# Shaping a minibinder for a Lotharella t-SNARE domain protein

Target, a t-SNARE coiled-coil homology domain-containing protein from Lotharella: MPGSDGRAKPKDAEEMEKAIAQAKKEIQAQGDDTIDVADQIIDTGAEINAKMAAQTEQLEAARRDNKEIKENTKAAEANVERLESCCLLSVCYSCCCCDYKPPPKVEEYKYDKQEEAKGRAKGDDAETEALRQKQQVINNAKEHLQEIRTDKNIDDDVKHDEIVDAQLDVVNAQLNVVADLAENQQKELEHQHDVIQGVNEDLKENQNTIRKLEARANAVAAQY

Starting binder, 82 residues: MDDDDDDDDEKLEKKKKKKRKKKINKIQNIIKKLEEIEEIAEPIIKQASIRNDGDDWPPEPQLEILKKLLDTLESILDKIMI

A model of the two together, with the target as the first chain:
Amino acid sequence: MPGSDGRAKPKDAEEMEKAIAQAKKEIQAQGDDTIDVADQIIDTGAEINAKMAAQTEQLEAARRDNKEIKENTKAAEANVERLESCCLLSVCYSCCCCDYKPPPKVEEYKYDKQEEAKGRAKGDDAETEALRQKQQVINNAKEHLQEIRTDKNIDDDVKHDEIVDAQLDVVNAQLNVVADLAENQQKELEHQHDVIQGVNEDLKENQNTIRKLEARANAVAAQY
Amino acid sequence: MDDDDDDDDEKLEKKKKKKRKKKINKIQNIIKKLEEIEEIAEPIIKQASIRNDGDDWPPEPQLEILKKLLDTLESILDKIMI
Repeated sequence: MPGSDGRAKPKDAEEMEKAIAQAKKEIQAQGDDTIDVADQIIDTGAEINAKMAAQTEQLEAARRDNKEIKENTKAAEANVERLESCCLLSVCYSCCCCDYKPPPKVEEYKYDKQEEAKGRAKGDDAETEALRQKQQVINNAKEHLQEIRTDKNIDDDVKHDEIVDAQLDVVNAQLNVVADLAENQQKELEHQHDVIQGVNEDLKENQNTIRKLEARANAVAAQY
Repeated sequence: MDDDDDDDDEKLEKKKKKKRKKKINKIQNIIKKLEEIEEIAEPIIKQASIRNDGDDWPPEPQLEILKKLLDTLESILDKIMI
């Protein structure tokens, strides 16, 4: 820097100092905006996780319905077999005295919803505690930022650097929570994909079995 | 005569430069972490778009907010590097 003549600040030097102070104020304002945006990401991420859990329950209800259809179809198949057997015996009445015992009636299947819910609740509790601990780190970092801002003993230049540093520490803590939320979303999406694939496979199998069973029942009915 | 003043100014300038470098490194680490989060979020957006027939589902707004956060951090970094 060339030597300044000023014992008092020249007007150009005062304008430069004012511009530097304004730039520092703008950097701190951007740091606060960054923290606010990161809080919005956390809130939106938690809302997404809640919506995905509801979607998963809808998909698992569909899987349970398909399992019930599959088991009830087995029961209907056993009943059609009984009718087919009676038709054969009707043809053979002149030949024999049969103590034919029909196949046992198959009872309807009921899915155990409580056991599935218990297993998922255990996993959710562990993830919730991990997120709570990381949220506490965010709160501690925000308290530290506030302590720096209210400390009147810190030199203004040092205070600016410490404020920006603390803002970045808050953002870093916030991103740890965002990363966990994103990982949980990824895992839930993968689980939903597996459930959807199973539902589609079970649906195709159930439709094919029902179509074949209807044809068998119609063939028996046509004999009357 | 005035040589002592030059040494003090050089020492202060080195301290300021070290603090700037520390802040720059911290911002760069945050940006790197944010980019890793975007890599996780991208498949989520893709699958959610397919399942919802292209409706604006929550993962896409989250990606927009992540991009805004990245832009803000890069702006802070540019101001500090100058």

The site is helical. Binder helix 1 runs along the target from Asp161 to Gln192, while the binder's loop and helix 2 face the stretch from Glu26 to Gln55. All structures and binding outcomes here come from computer models, not measurements. Each mutant is made from, and compared with, the best design so far, called the template.

## Helix 1 and the acidic patch

Problem. Binder Lys26 forms salt bridges with target Asp165 and Asp169 and rests on Leu168. What verdict would you give K26E for predicted binding?

Solution. Favourable; predicted binding rises sharply, and this mutant becomes the template. The binder repositions: its Glu26 hydrogen-bonds to target Asn172, and its Arg20 pairs with target Asp161 and Asp165. Reversing the charge probably steers position 26 away from the aspartates, favouring a better alignment.

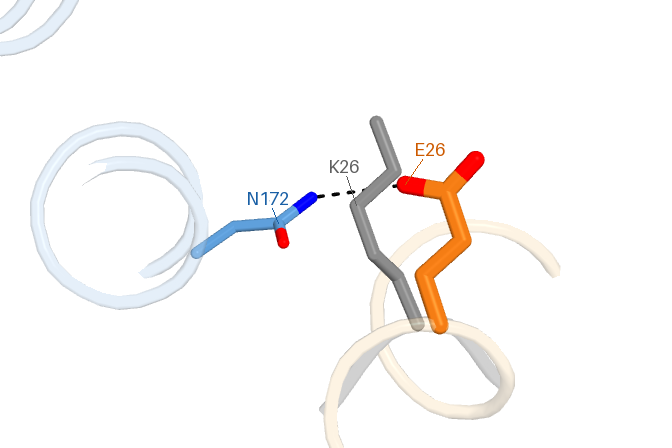
K26E near target Asn172, with the old binder laid onto the new pose, the old side chain gray, the new one orange and target residues blue. Dashes in these pictures mark polar contacts in a single prediction; the text goes by what most predictions agree on, which may be fewer bonds.

Problem. Binder Lys23 now forms a salt bridge with target Asp169. Is K23Q a predicted improvement over the template?

Solution. No, it is a large step backward, and the model cannot place the mutant reliably. Neutral glutamine cannot make the salt bridge, which may matter for alignment.

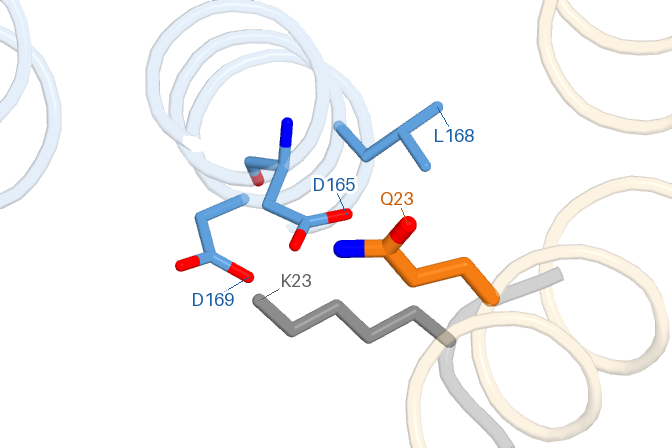
K23Q laid onto the template's pose, with target Asp165, Leu168 and Asp169.

## Along the two helices

Problem. Binder Thr72 only grazes target Gln30 and Thr34. Is the binder predicted to bind better with T72I?

Solution. No, much worse. No dependable pose emerges, and the threonine's faint contacts do not explain why.

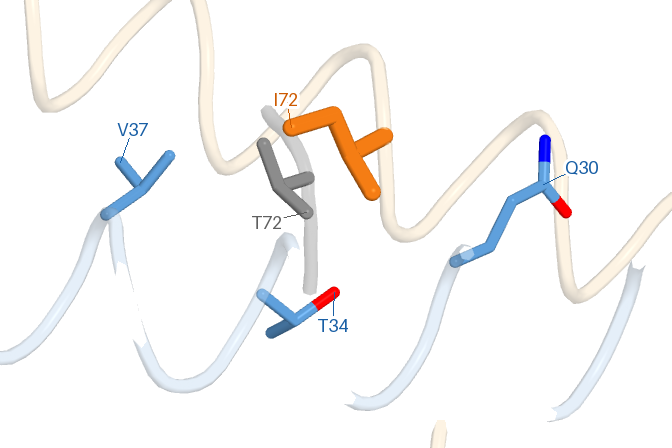
T72I with target Gln30, Thr34 and Val37.

Problem. Binder Ile40 rests on target Gln186. Binder Gln47 brushes target His193, Thr72 brushes Gln30 and Thr34, and Leu77 brushes Leu168. Is I40Q/Q47S/T72H/L77F tolerated without loss of predicted affinity?

Solution. No, much is lost. Binder His72 meets target Thr34 and Val37, but Gln40 and Phe77 make only marginal contact, and Ser47 nothing lasting. Binder Pro58 also leaves target Lys51, Met52 and Gln55. No single substitution can be blamed.

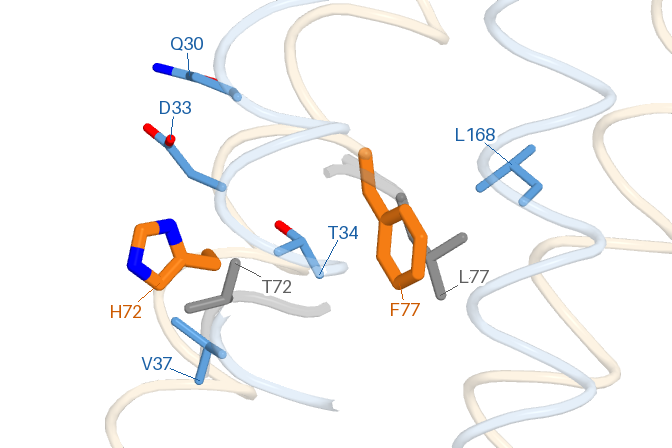
T72H and L77F with target Gln30, Asp33, Thr34, Val37 and Leu168.

Problem. Binder Lys33 pairs with target Glu183, and binder Ile80 lies against target Val164 and Leu168. Binder Ala41 and Gln47 skim target Leu189 and His193, respectively. What is your verdict on K33Y/A41K/Q47R/I80L?

Solution. Unfavourable; predicted binding goes down. Binder Tyr33 hydrogen-bonds to target Glu183 and binder Lys41 to target Gln185, while Arg47 stays peripheral. Binder Leu80 and Pro58 lose their hold, and the new hydrogen bonds may not repay the lost packing and salt bridge.

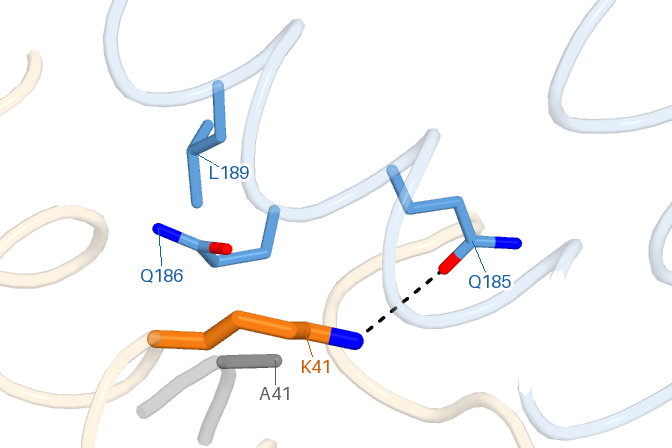
A41K with target Gln185, Gln186 and Leu189.

Problem. Binder Ile65 sits against target Ile41. Does I65L improve on the template?

Solution. No, it is predicted to be a large step backward, with no trustworthy pose. Leucine keeps the size and hydrophobicity, so the cause is unclear.

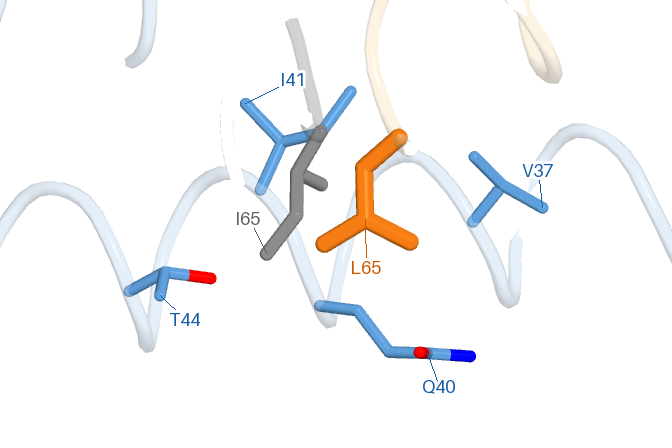
I65L with target Val37, Gln40, Ile41 and Thr44.

Problem. Binder Ile44 contacts target Leu189. Does the modelled binder bind better with I44V?

Solution. No, it is predicted to be far worse, and its placement is uncertain. Valine is one carbon shorter and may not reach that leucine well.

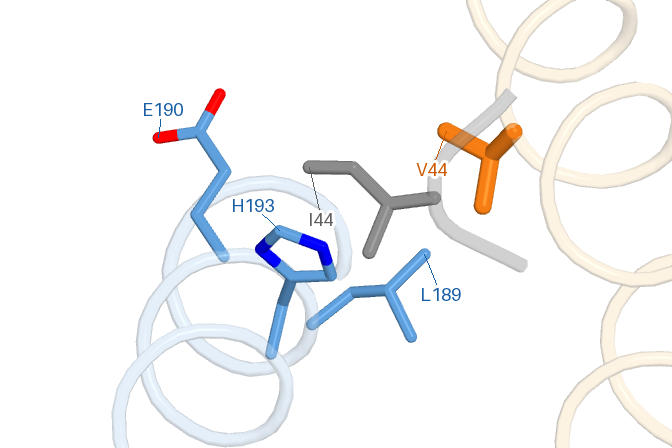
I44V with target Leu189, Glu190 and His193.

Problem. Binder Ile76 leans on target Gln30. Is I76W tolerated without loss of predicted affinity?

Solution. Yes, and predicted affinity even improves, making this the template. Trp76 hydrogen-bonds to the backbone of target Ile27 and touches target Ile27, Gln30, Gly31, Gln167, Leu168 and Val171. Glycine, having no side chain, probably leaves room for the broad ring to bridge both target stretches.

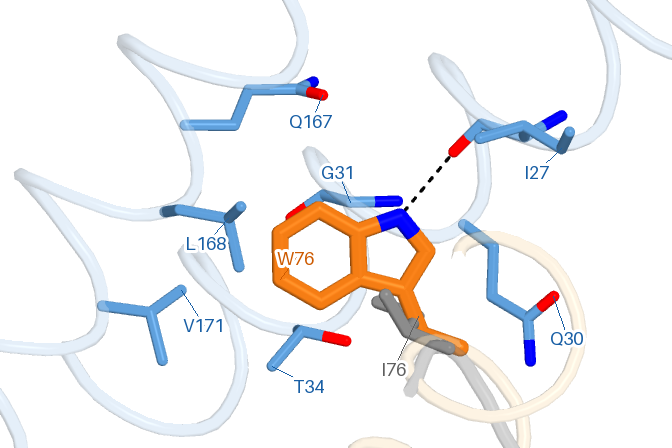
I76W with target Ile27, Gln30, Gly31, Thr34, Gln167, Leu168 and Val171.

## The acidic patch and the middle of helix 2

Problem. Binder Lys23 pairs with target Asp169. Binder Pro59 touches target Met52, Ile65 touches Ile41, and Leu73 touches Thr34, Val171 and Leu175. How would you judge K23R/P59A/I65L/L73D?

Solution. Unfavourable; predicted binding falls steeply. The binder moves, and its Arg23 pairs with target Asp161 and Asp165 while its Arg20 loses Asp161. Binder Leu65 touches target Gln40 and Ile41, but Ala59 and Asp73 hardly engage. A charge at the hydrophobic contact of position 73 is plausibly costly, though its effect is not isolated.

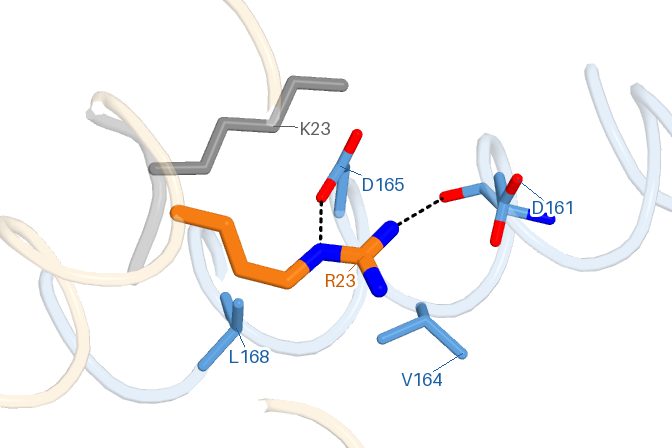
K23R with target Asp161, Val164, Asp165 and Leu168, the old binder laid onto the new pose.

Problem. With Trp76 in place, binder Lys23 still pairs with target Asp169. Is K23Q an improvement over this template?

Solution. No, the prediction is a large step backward. Gln23 hydrogen-bonds to target Asp165 and lies against Val164 and Leu168, and binder Arg20 loses target Asp161. The lysine seems to hold helix 1 in register.

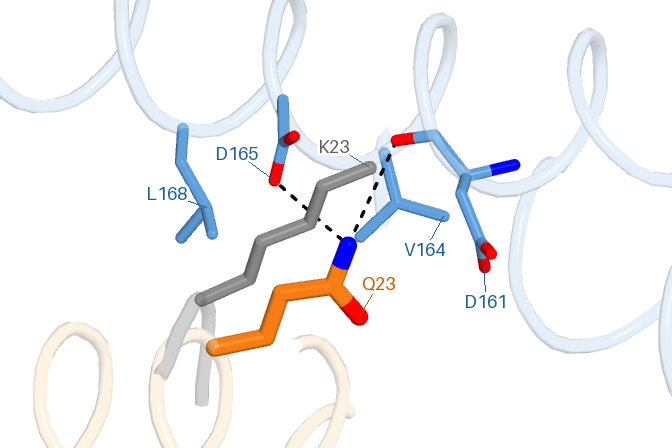
K23Q with target Asp161, Val164, Asp165 and Leu168, the old binder laid onto the new pose.

Problem. Binder Ile27 contacts target Asn172 and Leu175. Binder Leu66 touches target Ile41, Lys68 touches Val37, and Lys79 hydrogen-bonds to Gln30. Is binding predicted to be better with I27D/L66W/K68V/K79F?

Solution. No, much worse. Binder Trp66 reaches target Val178, Leu181, Ala182 and Gln185, but Asp27 disengages, Val68 scarcely reaches the target and Phe79 lacks the hydrogen bond. The binder shifts, bringing its Glu26 near the like-charged target Asp161. These costs probably outweigh the tryptophan's added contact.

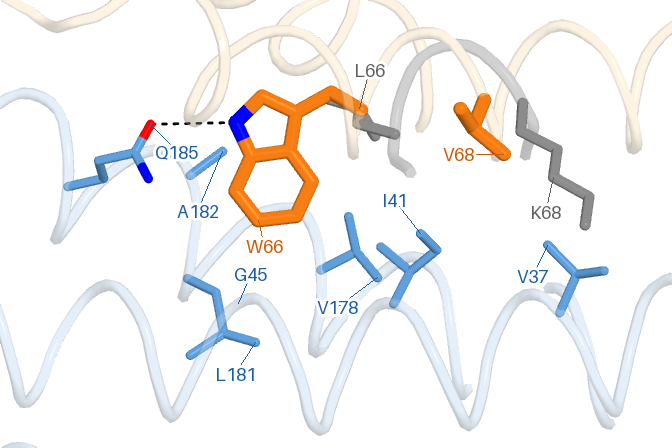
L66W and K68V with target Val37, Ile41, Gly45, Val178, Leu181, Ala182 and Gln185.

Problem. Binder Ile65 still rests on target Ile41. Is I65L alone tolerated on the Trp76 template?

Solution. Yes, with predicted affinity about unchanged, so the template stays. Leu65 adds target Gln40, while binder Gln62 and Leu66 lose target Ile41, perhaps an even trade. The contrast with the earlier I65L mutant suggests that the background matters.

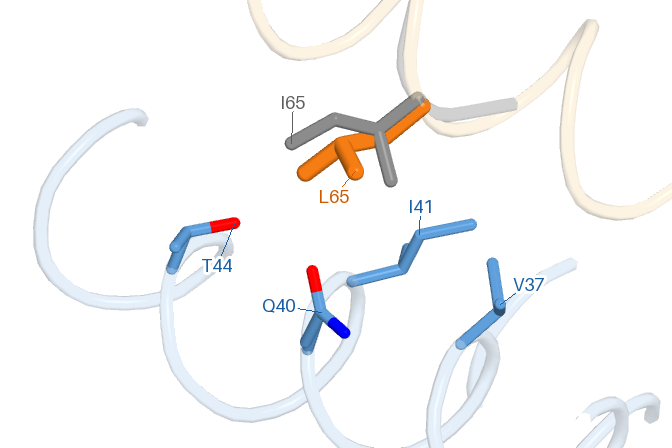
I65L with target Val37, Gln40, Ile41 and Thr44.

Problem. Binder Lys23 makes its salt bridge with target Asp169. What verdict would you give K23R alone?

Solution. Unfavourable; predicted binding drops greatly. Arg23 pairs with target Asp161 and Asp165, the binder repositions, and its Arg20 loses Asp161. Positive charge is apparently not enough, as the longer side chain seems to compete for Arg20's partners.

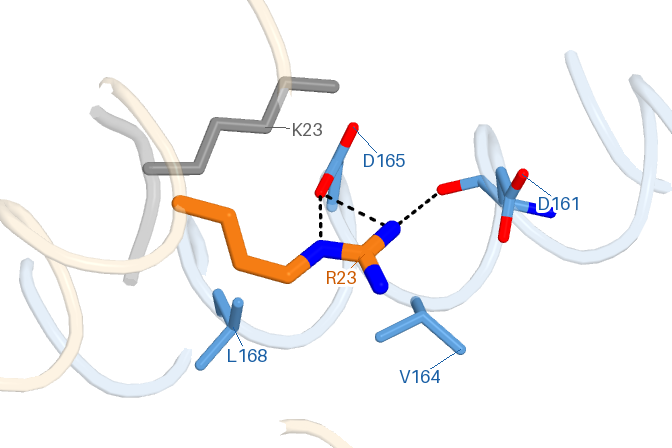
K23R with target Asp161, Val164, Asp165 and Leu168, the old binder laid onto the new pose.

## The loop and helix 2

Problem. Binder Asp55 has no consistent partner, and binder Pro58 touches target Ile48, Lys51 and Gln55. Binder Ile65 touches target Ile41, and Thr72 touches Thr34. Is D55L/P58T/I65L/T72I an improvement over the template?

Solution. Yes, a predicted improvement, and all four substitutions enter the template. Binder Leu55 meets target Gln55, Leu59 and Ile196, and binder Ile72 adds target Val37. Leu65 keeps its partner, while Thr58 disengages. Added hydrophobic contact may explain the gain, but no substitution can claim it individually: I65L alone was neutral on the same template, and T72I alone did badly on an earlier one.

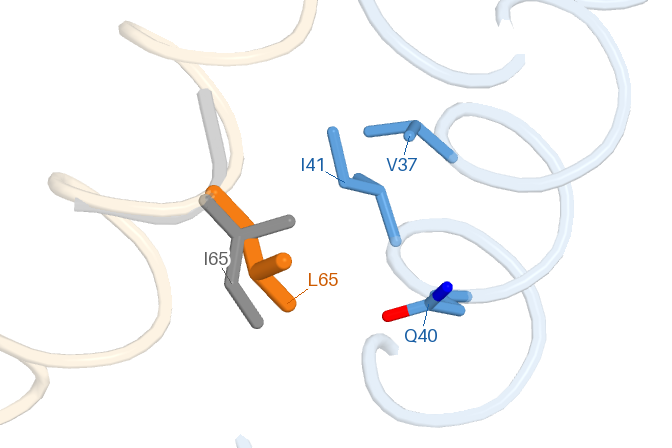
I65L with target Val37, Gln40 and Ile41.

## Around target Leu168

Problem. In the updated template, binder Lys23 lies against target Asp169 in a salt bridge. Is binding predicted to be better with K23Q here?

Solution. No, far worse. Gln23 again settles on target Val164, Asp165 and Leu168, and binder Arg20 loses its salt bridges. As before, helix 1 appears to slip out of register.

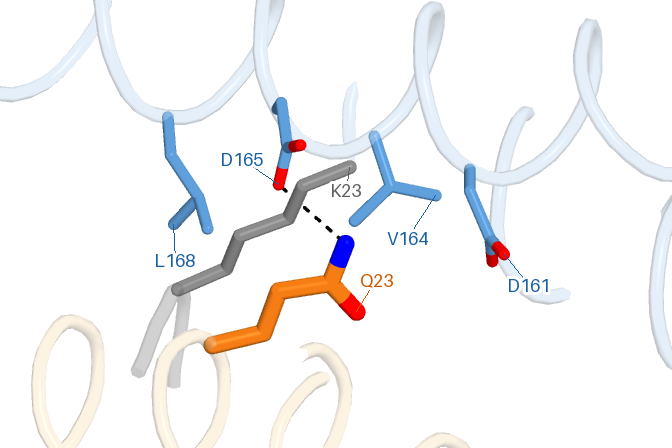
K23Q with target Asp161, Val164, Asp165 and Leu168, the old binder laid onto the new pose.

Problem. Binder Lys23 pairs with target Asp169, and binder Ile27 contacts target Asn172 and Leu175. Binder Gln47 grazes target His193, and Ile72 touches Thr34 and Val37. Is K23L/I27L/Q47M/I72M tolerated without loss of predicted affinity?

Solution. No, the loss is large. Binder Met72 adds contacts with target Gln30 and Asp33, and Met47 finds no regular partner. Binder Leu23 and Leu27 move to target Leu168, and Arg20's salt bridges break. This resembles other position 23 mutants, although the other substitutions may contribute.

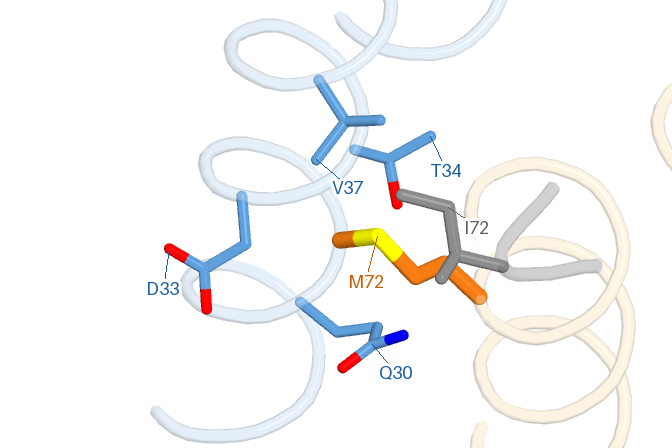
I72M with target Gln30, Asp33, Thr34 and Val37.

Problem. Binder Leu77 makes only glancing contact with target Leu168. How would you judge L77F alone?

Solution. Unfavourable; predicted binding falls sharply. Phe77 gains no contact, yet the binder shifts, its Lys23 pairing with target Asp165 as its Arg20 loses Asp161 and Asp165. The ring may disturb how the binder's helices sit together, but its target contacts offer no explanation.

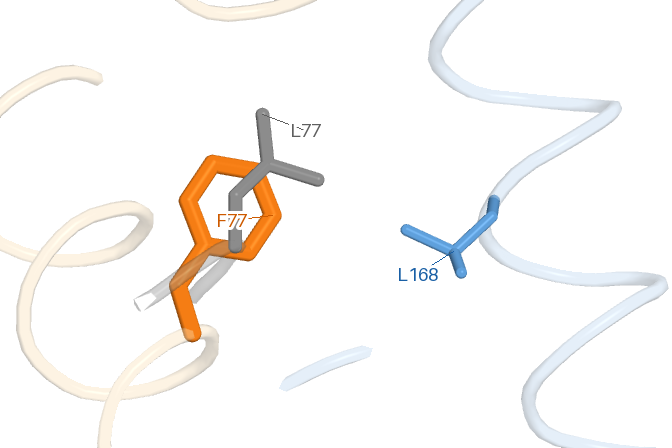
L77F with target Leu168.

Problem. Binder Ile80 rests on target Val164 and Leu168. Is I80F an improvement over the template?

Solution. No, it is predicted to be a large step backward. Phe80 keeps target Val164 but trades Leu168 for target Ile27. The binder moves, and its Lys23 takes target Asp161 and Asp165 from its Arg20. Since leucine also lost contact here, in a combined mutant, isoleucine's shape may matter more than bulk.

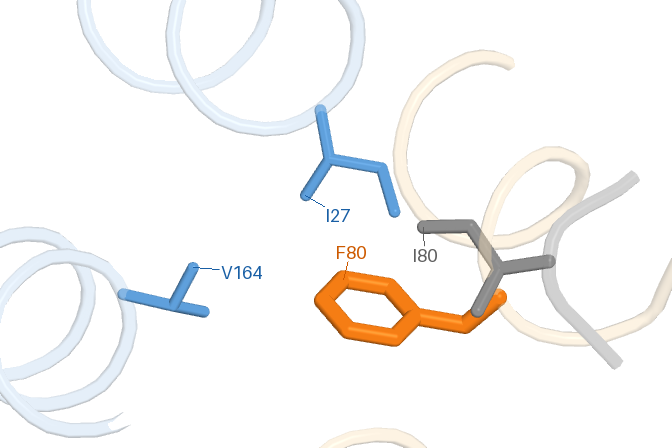
I80F with target Ile27 and Val164, the old binder laid onto the new pose.

## What this target wants

The best design carries K26E/D55L/P58T/I65L/T72I/I76W. It is predicted to bind far better than the start, with a confidently modelled interface.

Final binder: MDDDDDDDDEKLEKKKKKKRKKKINEIQNIIKKLEEIEEIAEPIIKQASIRNDGLDWTPEPQLELLKKLLDILESWLDKIMI

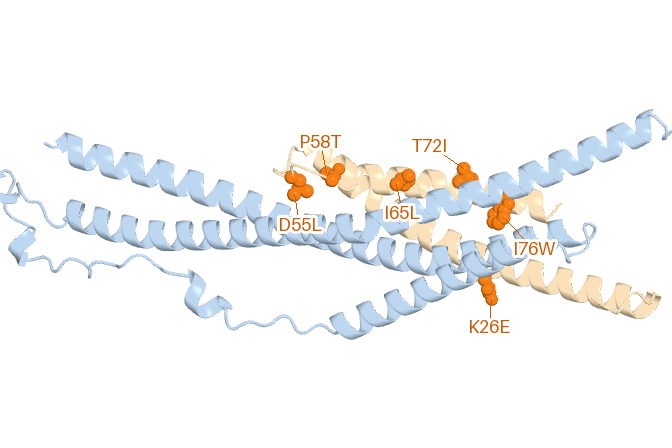
The whole final complex, with the target pale blue, the binder pale orange and side chains that differ from the start as orange spheres.

At the acidic patch, the predictions favour a precise arrangement: binder Arg20 on target Asp161 and Asp165, Lys23 on Asp169, and Glu26 on Asn172. They also favour tryptophan at binder position 76, bridging the target stretches beside Gly31 and Val171.

Elsewhere they favour aliphatic side chains. Binder Ile27, Ile30 and Leu73 meet target Leu175, Ile44 meets Leu189, Leu65 and Leu69 meet Ile41, and Ile80 meets Val164 and Leu168. In the loop, binder Trp57 covers target Ile48 and Met52. Binder Leu55 and Ile72 add hydrophobic contact, though they are supported only as part of a group.

The predictions argue against replacing binder Lys23, even with arginine, shortening Ile44, or putting phenylalanine at 77 or 80. Less directly, they argue against aspartate at 27 or 73. Above all, they disfavour new contacts gained at the cost of moving Arg20 off the target's aspartates.